Client: The site on this target features a tryptophan, a broad aromatic surface for a binder to lean against. The protein is the ECF RNA polymerase sigma factor SigE from Parabacteroides, possibly just one domain of it.

The target sequence is: MPAYHDNESDTDVLKDFSEILFSNEETIPSPETEYLRSLVWTELEIALAELPPEQQEIFELTELDGILVKEISKTTGVSVNTLLSRKHYAVEHLRKRLAGLYQDILYS

The starting design, a 65-residue minibinder, is: MSEEEKKELEKLLEKLQKEMEKEVKEIIEAGGSPEEIRRLIRRFRLLESVLIYYINGEPPEEELQ

Predicted complex (target, then binder):
């Protein structure tokens, strides 16, 4: 009977990201490590900027600035459900971009 | 998400936190502006948030966070 280990592949992803972002050398990061870190940051910043303005805003306010969705709803007059829907699409876009970057680093 | 995946995520997030603290200190020692520090902190939060979502598959919730 075949065994599928979908959850184990996610563990490998985390270990690979740790290695990409943190070299085993404790004193000085290699130029390759600095380059790969730059790719990760740049890709995510580009992906964030690609979002429709409303989706970018809700992601930034909640995840980067720590503002409660309820507070944003009160200030803007936009319903909580609408704000959460915008955030859902922002999250999905960013997840797909990170997954694509991971594959590009490992298989390019 | 399995317990092993949670442990690996926690290890990675801890490394990111320590790296952020190191880079903030370097910006301060170089005479950098508060705006530079804010951008750095937001960069790290962006990566951390996306990693959490990538592994969990869900944002922390629709509730009033």
């Amino acid at each position: 009977m075949p065994a599928y280990h979908d959850n184990e592949s996610d563990t490998d992803v985390l270990k690979d990201f740790s290695e990409i972002l943190f070299s085993n050398e404790e004193t000085i990061p290699s130029p390759e490590t600095e380059y790969l870190r730059s790719l990760v940051w740049t890709e995510l910043e580009i992906a964030l900027a690609e979002l429709p303005p409303e989706q970018q805003e809700i992601f930034e306010l909640t995840e980067l600035d720590g503002i409660l969705v309820k507070e944003i709803s009160k200030t803007t007059g936009v319903s909580v459900n609408t704000l959460l829907s915008r955030k859902h699409y922002a999250v999905e876009h960013l997840r797909k971009r990170l997954a694509g970057l991971y594959q590009d680093i490992l298989y390019s | 998400m399995s317990e092993e995946e949670k442990k690996e995520l926690e290890k990675l997030l801890e490394k990111l936190q320590k790296e952020m603290e190191k880079e903030v200190k370097e910006i301060i020692e170089a005479g950098g502006s508060p705006e530079e520090i804010r951008r750095l902190i937001r960069r790290f939060r962006l990566l951390e948030s996306v990693l959490i979502y990538y592994i969990n598959g869900e944002p922390p919730e629709e509730e009033l966070q």

How do they fit together?

Consultant: All the structures and effects here are computed, with each outcome resting on how a structure prediction rates the interface rather than on a measurement. That tryptophan is target W41, and binder R43, F44 and L47 gather around it from the second helix. The same helix reaches target leucines and acidic residues, while the binder's first helix runs along target T11, L14, S18 and F22.

Client: What happens with E23→R, R43→Y and I55→R together in the binder?

Consultant: Predicted affinity falls sharply. Originally, binder E23 grazes target R37, R43 lies against target W41 and forms a salt bridge with E45, and I55 rests on target L14. The variant has no reliable placement, so its contacts are unknown. Removing a charge pair or putting charge beside a leucine could each hurt.

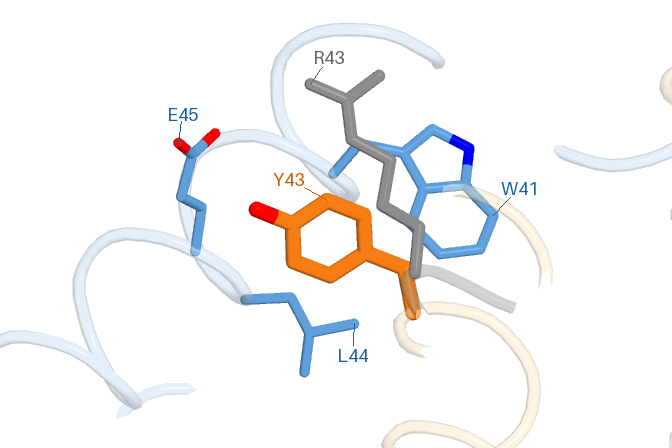
Binder R43→Y is shown near target W41, L44 and E45, with the old side chain gray, the new one orange and target residues blue. Here and below, any dashes link polar atoms that lie close in one sampled model; the text counts only contacts that most of the models share.

Client: What about V50→T, in the second helix?

Consultant: That brings a large predicted gain and becomes the best design so far. Threonine has nearly valine's shape, with a hydroxyl replacing a methyl, and touches the same target L44, L94 and L98. Elsewhere, binder L16 gains target W41, while binder L47 loses target L44, L51 loses F17, and E19 loses its salt bridge to R37. The helices may settle a little differently, but the contacts leave the gain unexplained.

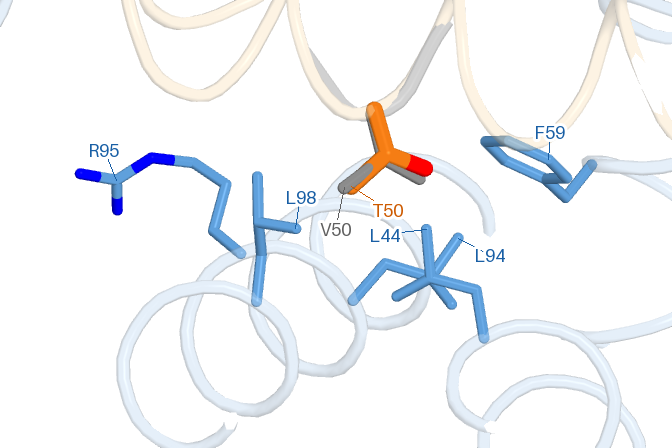
Binder V50→T is shown among target L44, F59, L94, R95 and L98.

Client: With T50 in place, how do K15→E, E26→K and I55→K fare?

Consultant: They give a large predicted loss, and no dependable pose emerges. Before the edits, binder K15 hydrogen-bonds to target S18 and touches F22, E26 has no lasting partner, and I55 meets target D10 and L14. Lysine might suit the aspartate, but it covers a leucine less well. With charges also reversed at 15 and 26, the cause stays open.

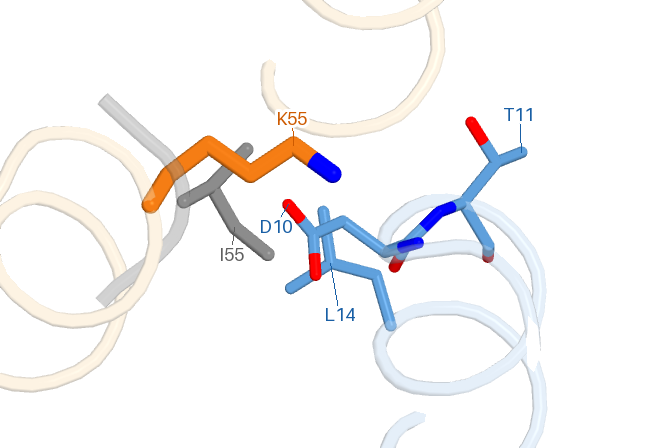
Binder I55→K is shown beside target D10, T11 and L14.

Client: And E63→D, in the binder's third helix?

Consultant: Predicted affinity stays about level, so the edit is not kept. The shorter acid still touches target V69 and forms a salt bridge with K87. It also remains near the like charge of the target's own E63, so little changes chemically.

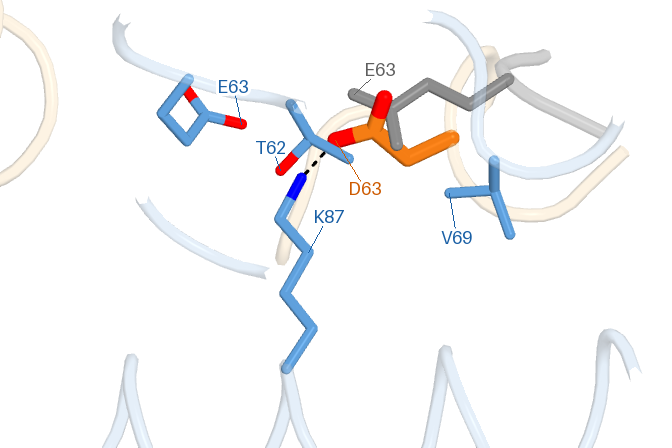
Binder E63→D is shown with target T62, E63, V69 and K87.

Client: What does Y54→A do in the second helix?

Consultant: Predicted affinity falls. The tyrosine spans target V13, L98 and A99, whereas alanine only brushes target R95. Binder T50 also loses target L44, and although binder L47 and L51 pick up leucine contacts, the variant still trails. The ring probably fills a nonpolar space that a methyl group cannot.

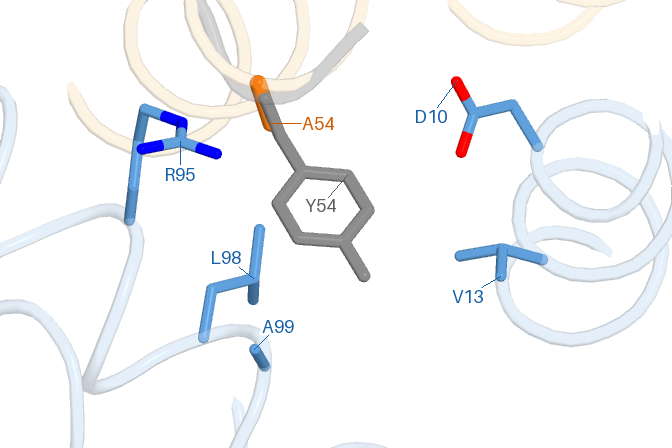
Binder Y54→A is shown with target D10, V13, R95, L98 and A99.

Client: Suppose binder 63 takes a ring, E63→F?

Consultant: There is no appreciable predicted change, and the glutamate stays. Phenylalanine merely skims target L84, giving up the V69 contact and K87 salt bridge, and binder R45 loses its hydrogen bond to the backbone of target L64. The repulsion from target E63 disappears too. These effects may cancel, or the position may simply contribute little.

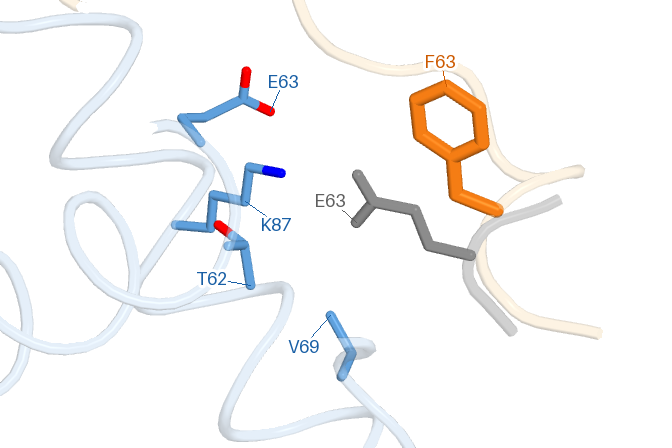
Binder E63→F is shown near target T62, E63, V69 and K87.

Client: How about L16→F, I55→F and Q65→D?

Consultant: The predicted loss is large. Binder F16 keeps the leucine's contacts with target F22 and W41 and adds L21. Binder F55 adds target V13 to D10 and L14, while its neighbor Y54 loses V13. At the binder's tip, either residue 65 hardly reaches target K70. The rings may crowd the fit, though neither is isolated, and their added contacts do not explain the result.

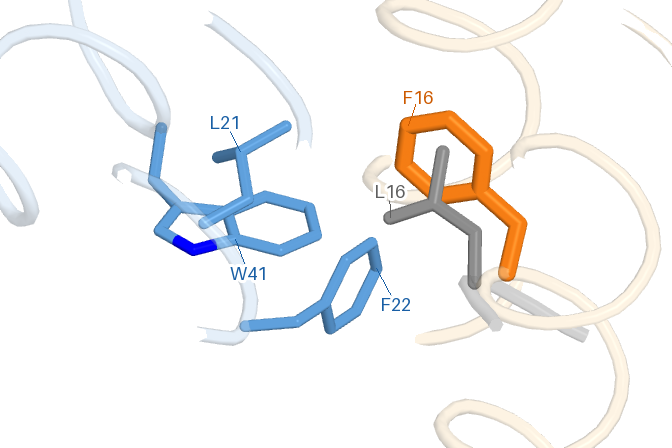
Binder L16→F is shown against target L21, F22 and W41.

Client: What comes of L46→F alone, in the second helix?

Consultant: Predicted affinity drops steeply, and the binder cannot be placed with confidence. Its leucine normally nestles among target L44, E45, L48 and F59. Phenylalanine is hydrophobic too, but larger and flat, so the likely reading is that this pocket is selective about shape.

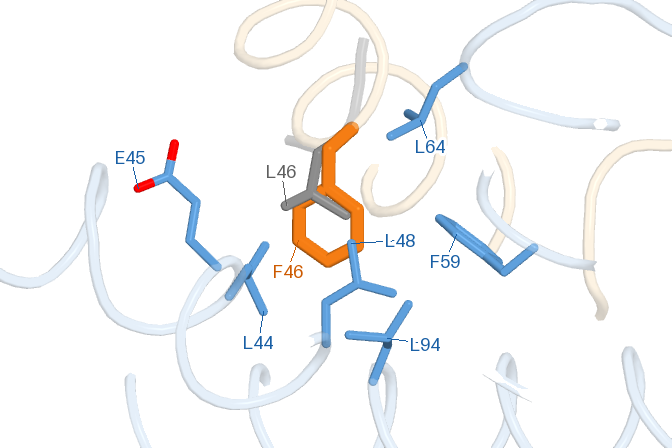
Binder L46→F, laid onto the earlier design's pose, is shown among target L44, E45, L48, F59, L64 and L94.

Client: And the combination of E4→K, L12→M and R43→Q?

Consultant: A large predicted loss follows. Binder 4, in the first helix, still touches target T11, and M12 keeps target S18 and F22 while adding F17. Binder Q43 stays against target W41 but, being neutral, loses the salt bridge to E45. Binder L16 also loses W41. A weakened patch around the tryptophan is plausible, though no single edit can be blamed.

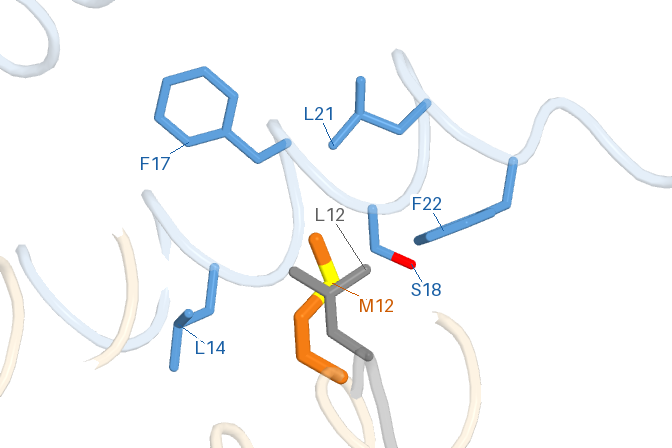
Binder L12→M is shown with target L14, F17, S18, L21 and F22.

Client: What if the second helix takes R43→Y, F44→M and L46→K?

Consultant: Predicted affinity falls a long way, with no trustworthy pose to inspect. The edits remove the arginine paired with target E45, replace a ring lying against target W41, and put a charge where leucine meets target L44, L48 and F59. Burying lysine is generally costly, but any of these could contribute.

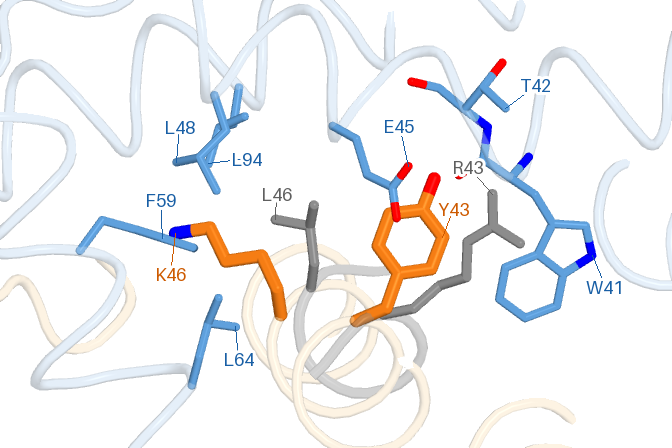
Binder R43→Y and L46→K, laid onto the earlier design's pose, are shown with target W41, T42, E45, L48, F59, L64 and L94.

Client: How do E23→Q, E58→Y and E63→D work out?

Consultant: They yield a predicted gain, and all three join T50 in the best design so far. Binder 23 has no regular partner either way. In the loop, binder E58 touches and hydrogen-bonds to target H88, while Y58 trades that bond for contact across K87, H88 and V91. Binder D63 keeps target V69 and the K87 salt bridge, adds L84, and no longer sits close to target E63. Since E63→D alone makes little difference, the tyrosine's wider coverage is an appealing explanation, but the gain belongs to the combination.

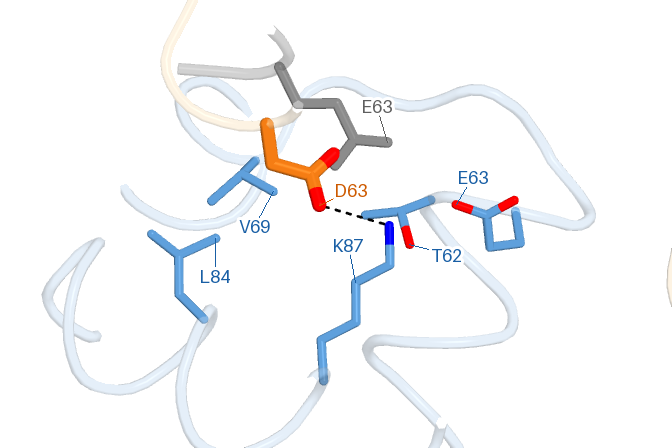
Binder E63→D is shown with target T62, E63, V69, L84 and K87.

Client: From that design, what does M20→K do in the first helix?

Consultant: It causes a large predicted loss. Neither side chain holds a contact with the target, yet the pose shifts. Binder E4 and E5 leave target T11 and D10, while binder R45 gains a salt bridge to target E63. Methionine may help organize the binder's own helices, an indirect role that the interface contacts cannot confirm.

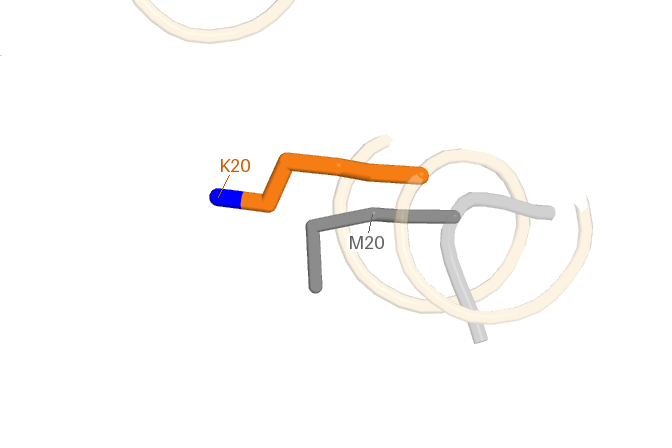
Binder M20→K is shown with no target residue near enough to draw.

Client: What about L47→V, Y58→R and D63→F?

Consultant: Predicted affinity is much lower. Binder V47 keeps target W41 but exchanges V40 for L44. Binder R58 loses the tyrosine's hold on target K87, H88 and V91, and F63 touches K87 without a salt bridge. Phenylalanine at 63 is tolerated in the earlier design, which points tentatively toward 47 or 58.

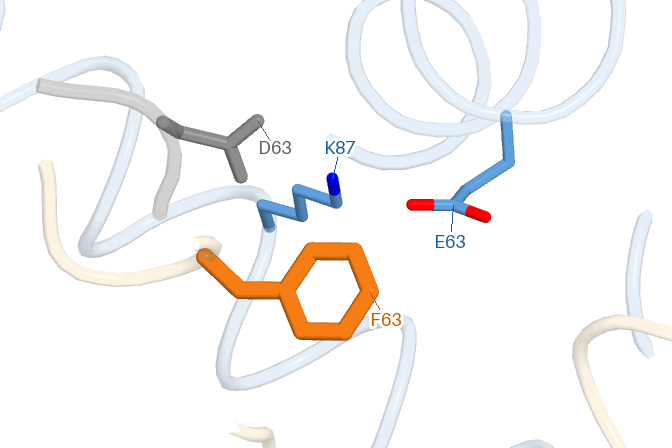
Binder D63→F, with the old binder laid onto the new pose, is shown beside target E63 and K87.

Client: And K18→A, K22→E and I55→V?

Consultant: Predicted affinity holds roughly steady, and the edits are not carried forward. In the first helix, binder 18 has no stable partner before or after, and 22 gives up only a glancing contact with target E25. Binder V55 loses target D10 but keeps L14, suggesting that a smaller branched side chain covers the leucine adequately.

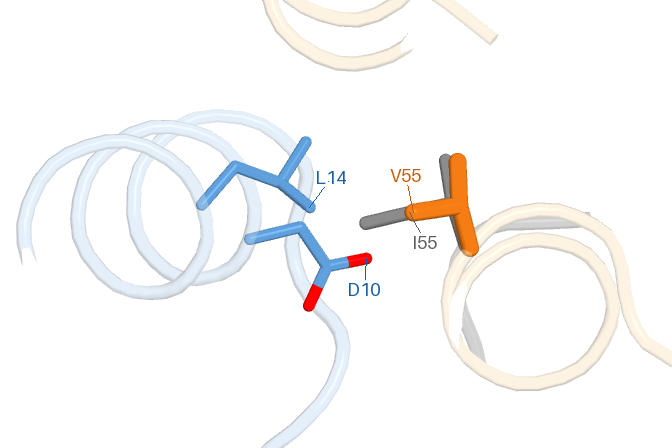
Binder I55→V is shown next to target D10 and L14.

Client: What is the effect of R38→K, R42→E and D63→S?

Consultant: The result is a large predicted loss. In the second helix, binder R38 pairs with target D65, and R42 with E60 and D65. Lysine at 38 keeps the charge but loses the contact, while E42 still touches target L64 and now faces D65 with a like charge. Binder S63 loses the K87 salt bridge and only grazes target L84. Since E63→F sheds that bridge with little effect, the arginine edits are the likelier cause.

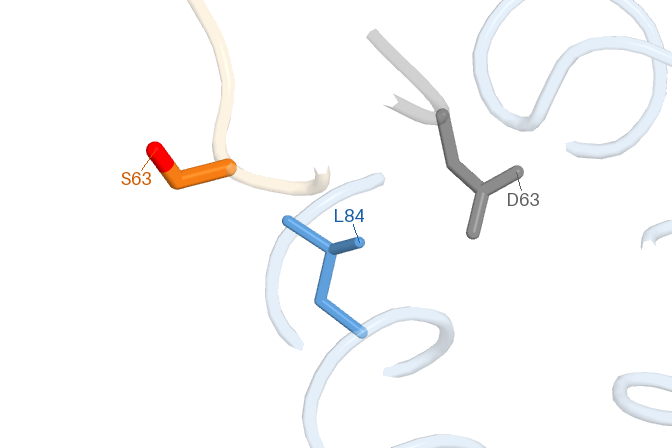
Binder D63→S, with the old binder laid onto the new pose, is shown near target L84.

Client: How does the variant with F44→M, Y54→K and Y58→L do?

Consultant: Predicted affinity falls heavily, and the pose becomes too uncertain to read. Each edit removes a binder ring: F44 from target W41, Y54 from V13, L98 and A99, and Y58 from K87, H88 and V91. The loss fits the alanine result at 54, although the separate contributions are unknown.

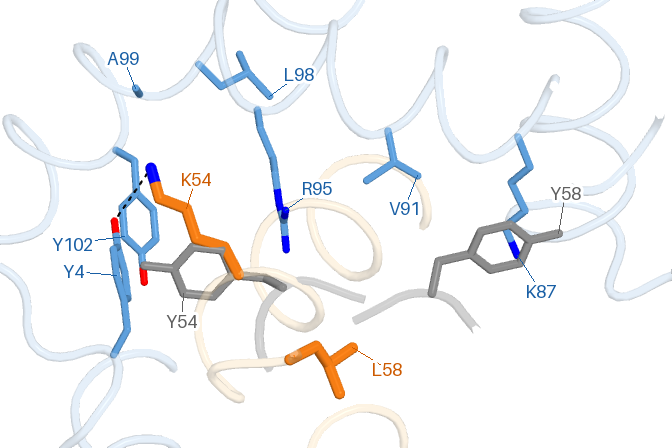
Binder Y54→K and Y58→L are shown with target Y4, K87, V91, R95, L98, A99 and Y102.

Client: Which design is best overall?

Consultant: The one carrying E23→Q, V50→T, E58→Y and E63→D, which has a confidently modelled interface and a large predicted gain over the start.

Its sequence is: MSEEEKKELEKLLEKLQKEMEKQVKEIIEAGGSPEEIRRLIRRFRLLESTLIYYINGYPPEEDLQ

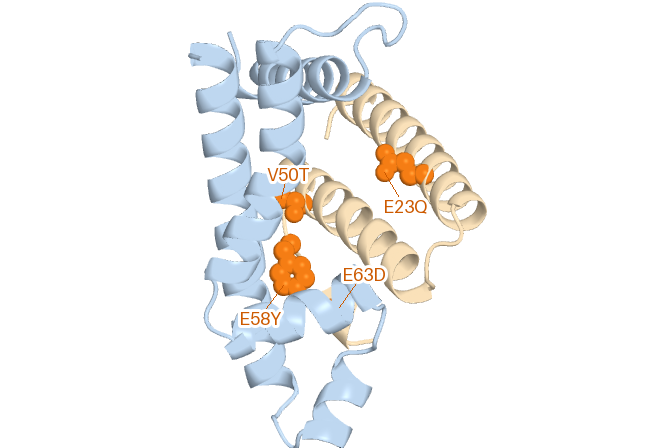
The whole final complex shows the target in pale blue, the binder in pale orange and side chains that differ from the start as orange spheres.

Client: So what does this target want from a binder?

Consultant: The predictions favor a closely fitted second helix. Single edits give the clearest evidence: leucine at binder 46 against target L48 and F59, threonine at 50 among target L44, L94 and L98, and tyrosine at 54 over target V13, L98 and A99. They also favor methionine over lysine at binder 20, away from the interface.

Contacts and combined edits suggest keeping binder L16, F44 and L47 around target W41, arginines at 38, 42 and 43 facing target D65, E60 and E45, and tyrosine at 58 across target K87, H88 and V91. Isoleucine or valine at binder 55 suits target L14, and binder 63 appears fairly tolerant.

The predictions argue against a bulky ring at 46, a tiny side chain at 54 and, less directly, charges on the nonpolar patches or an acid facing target D65.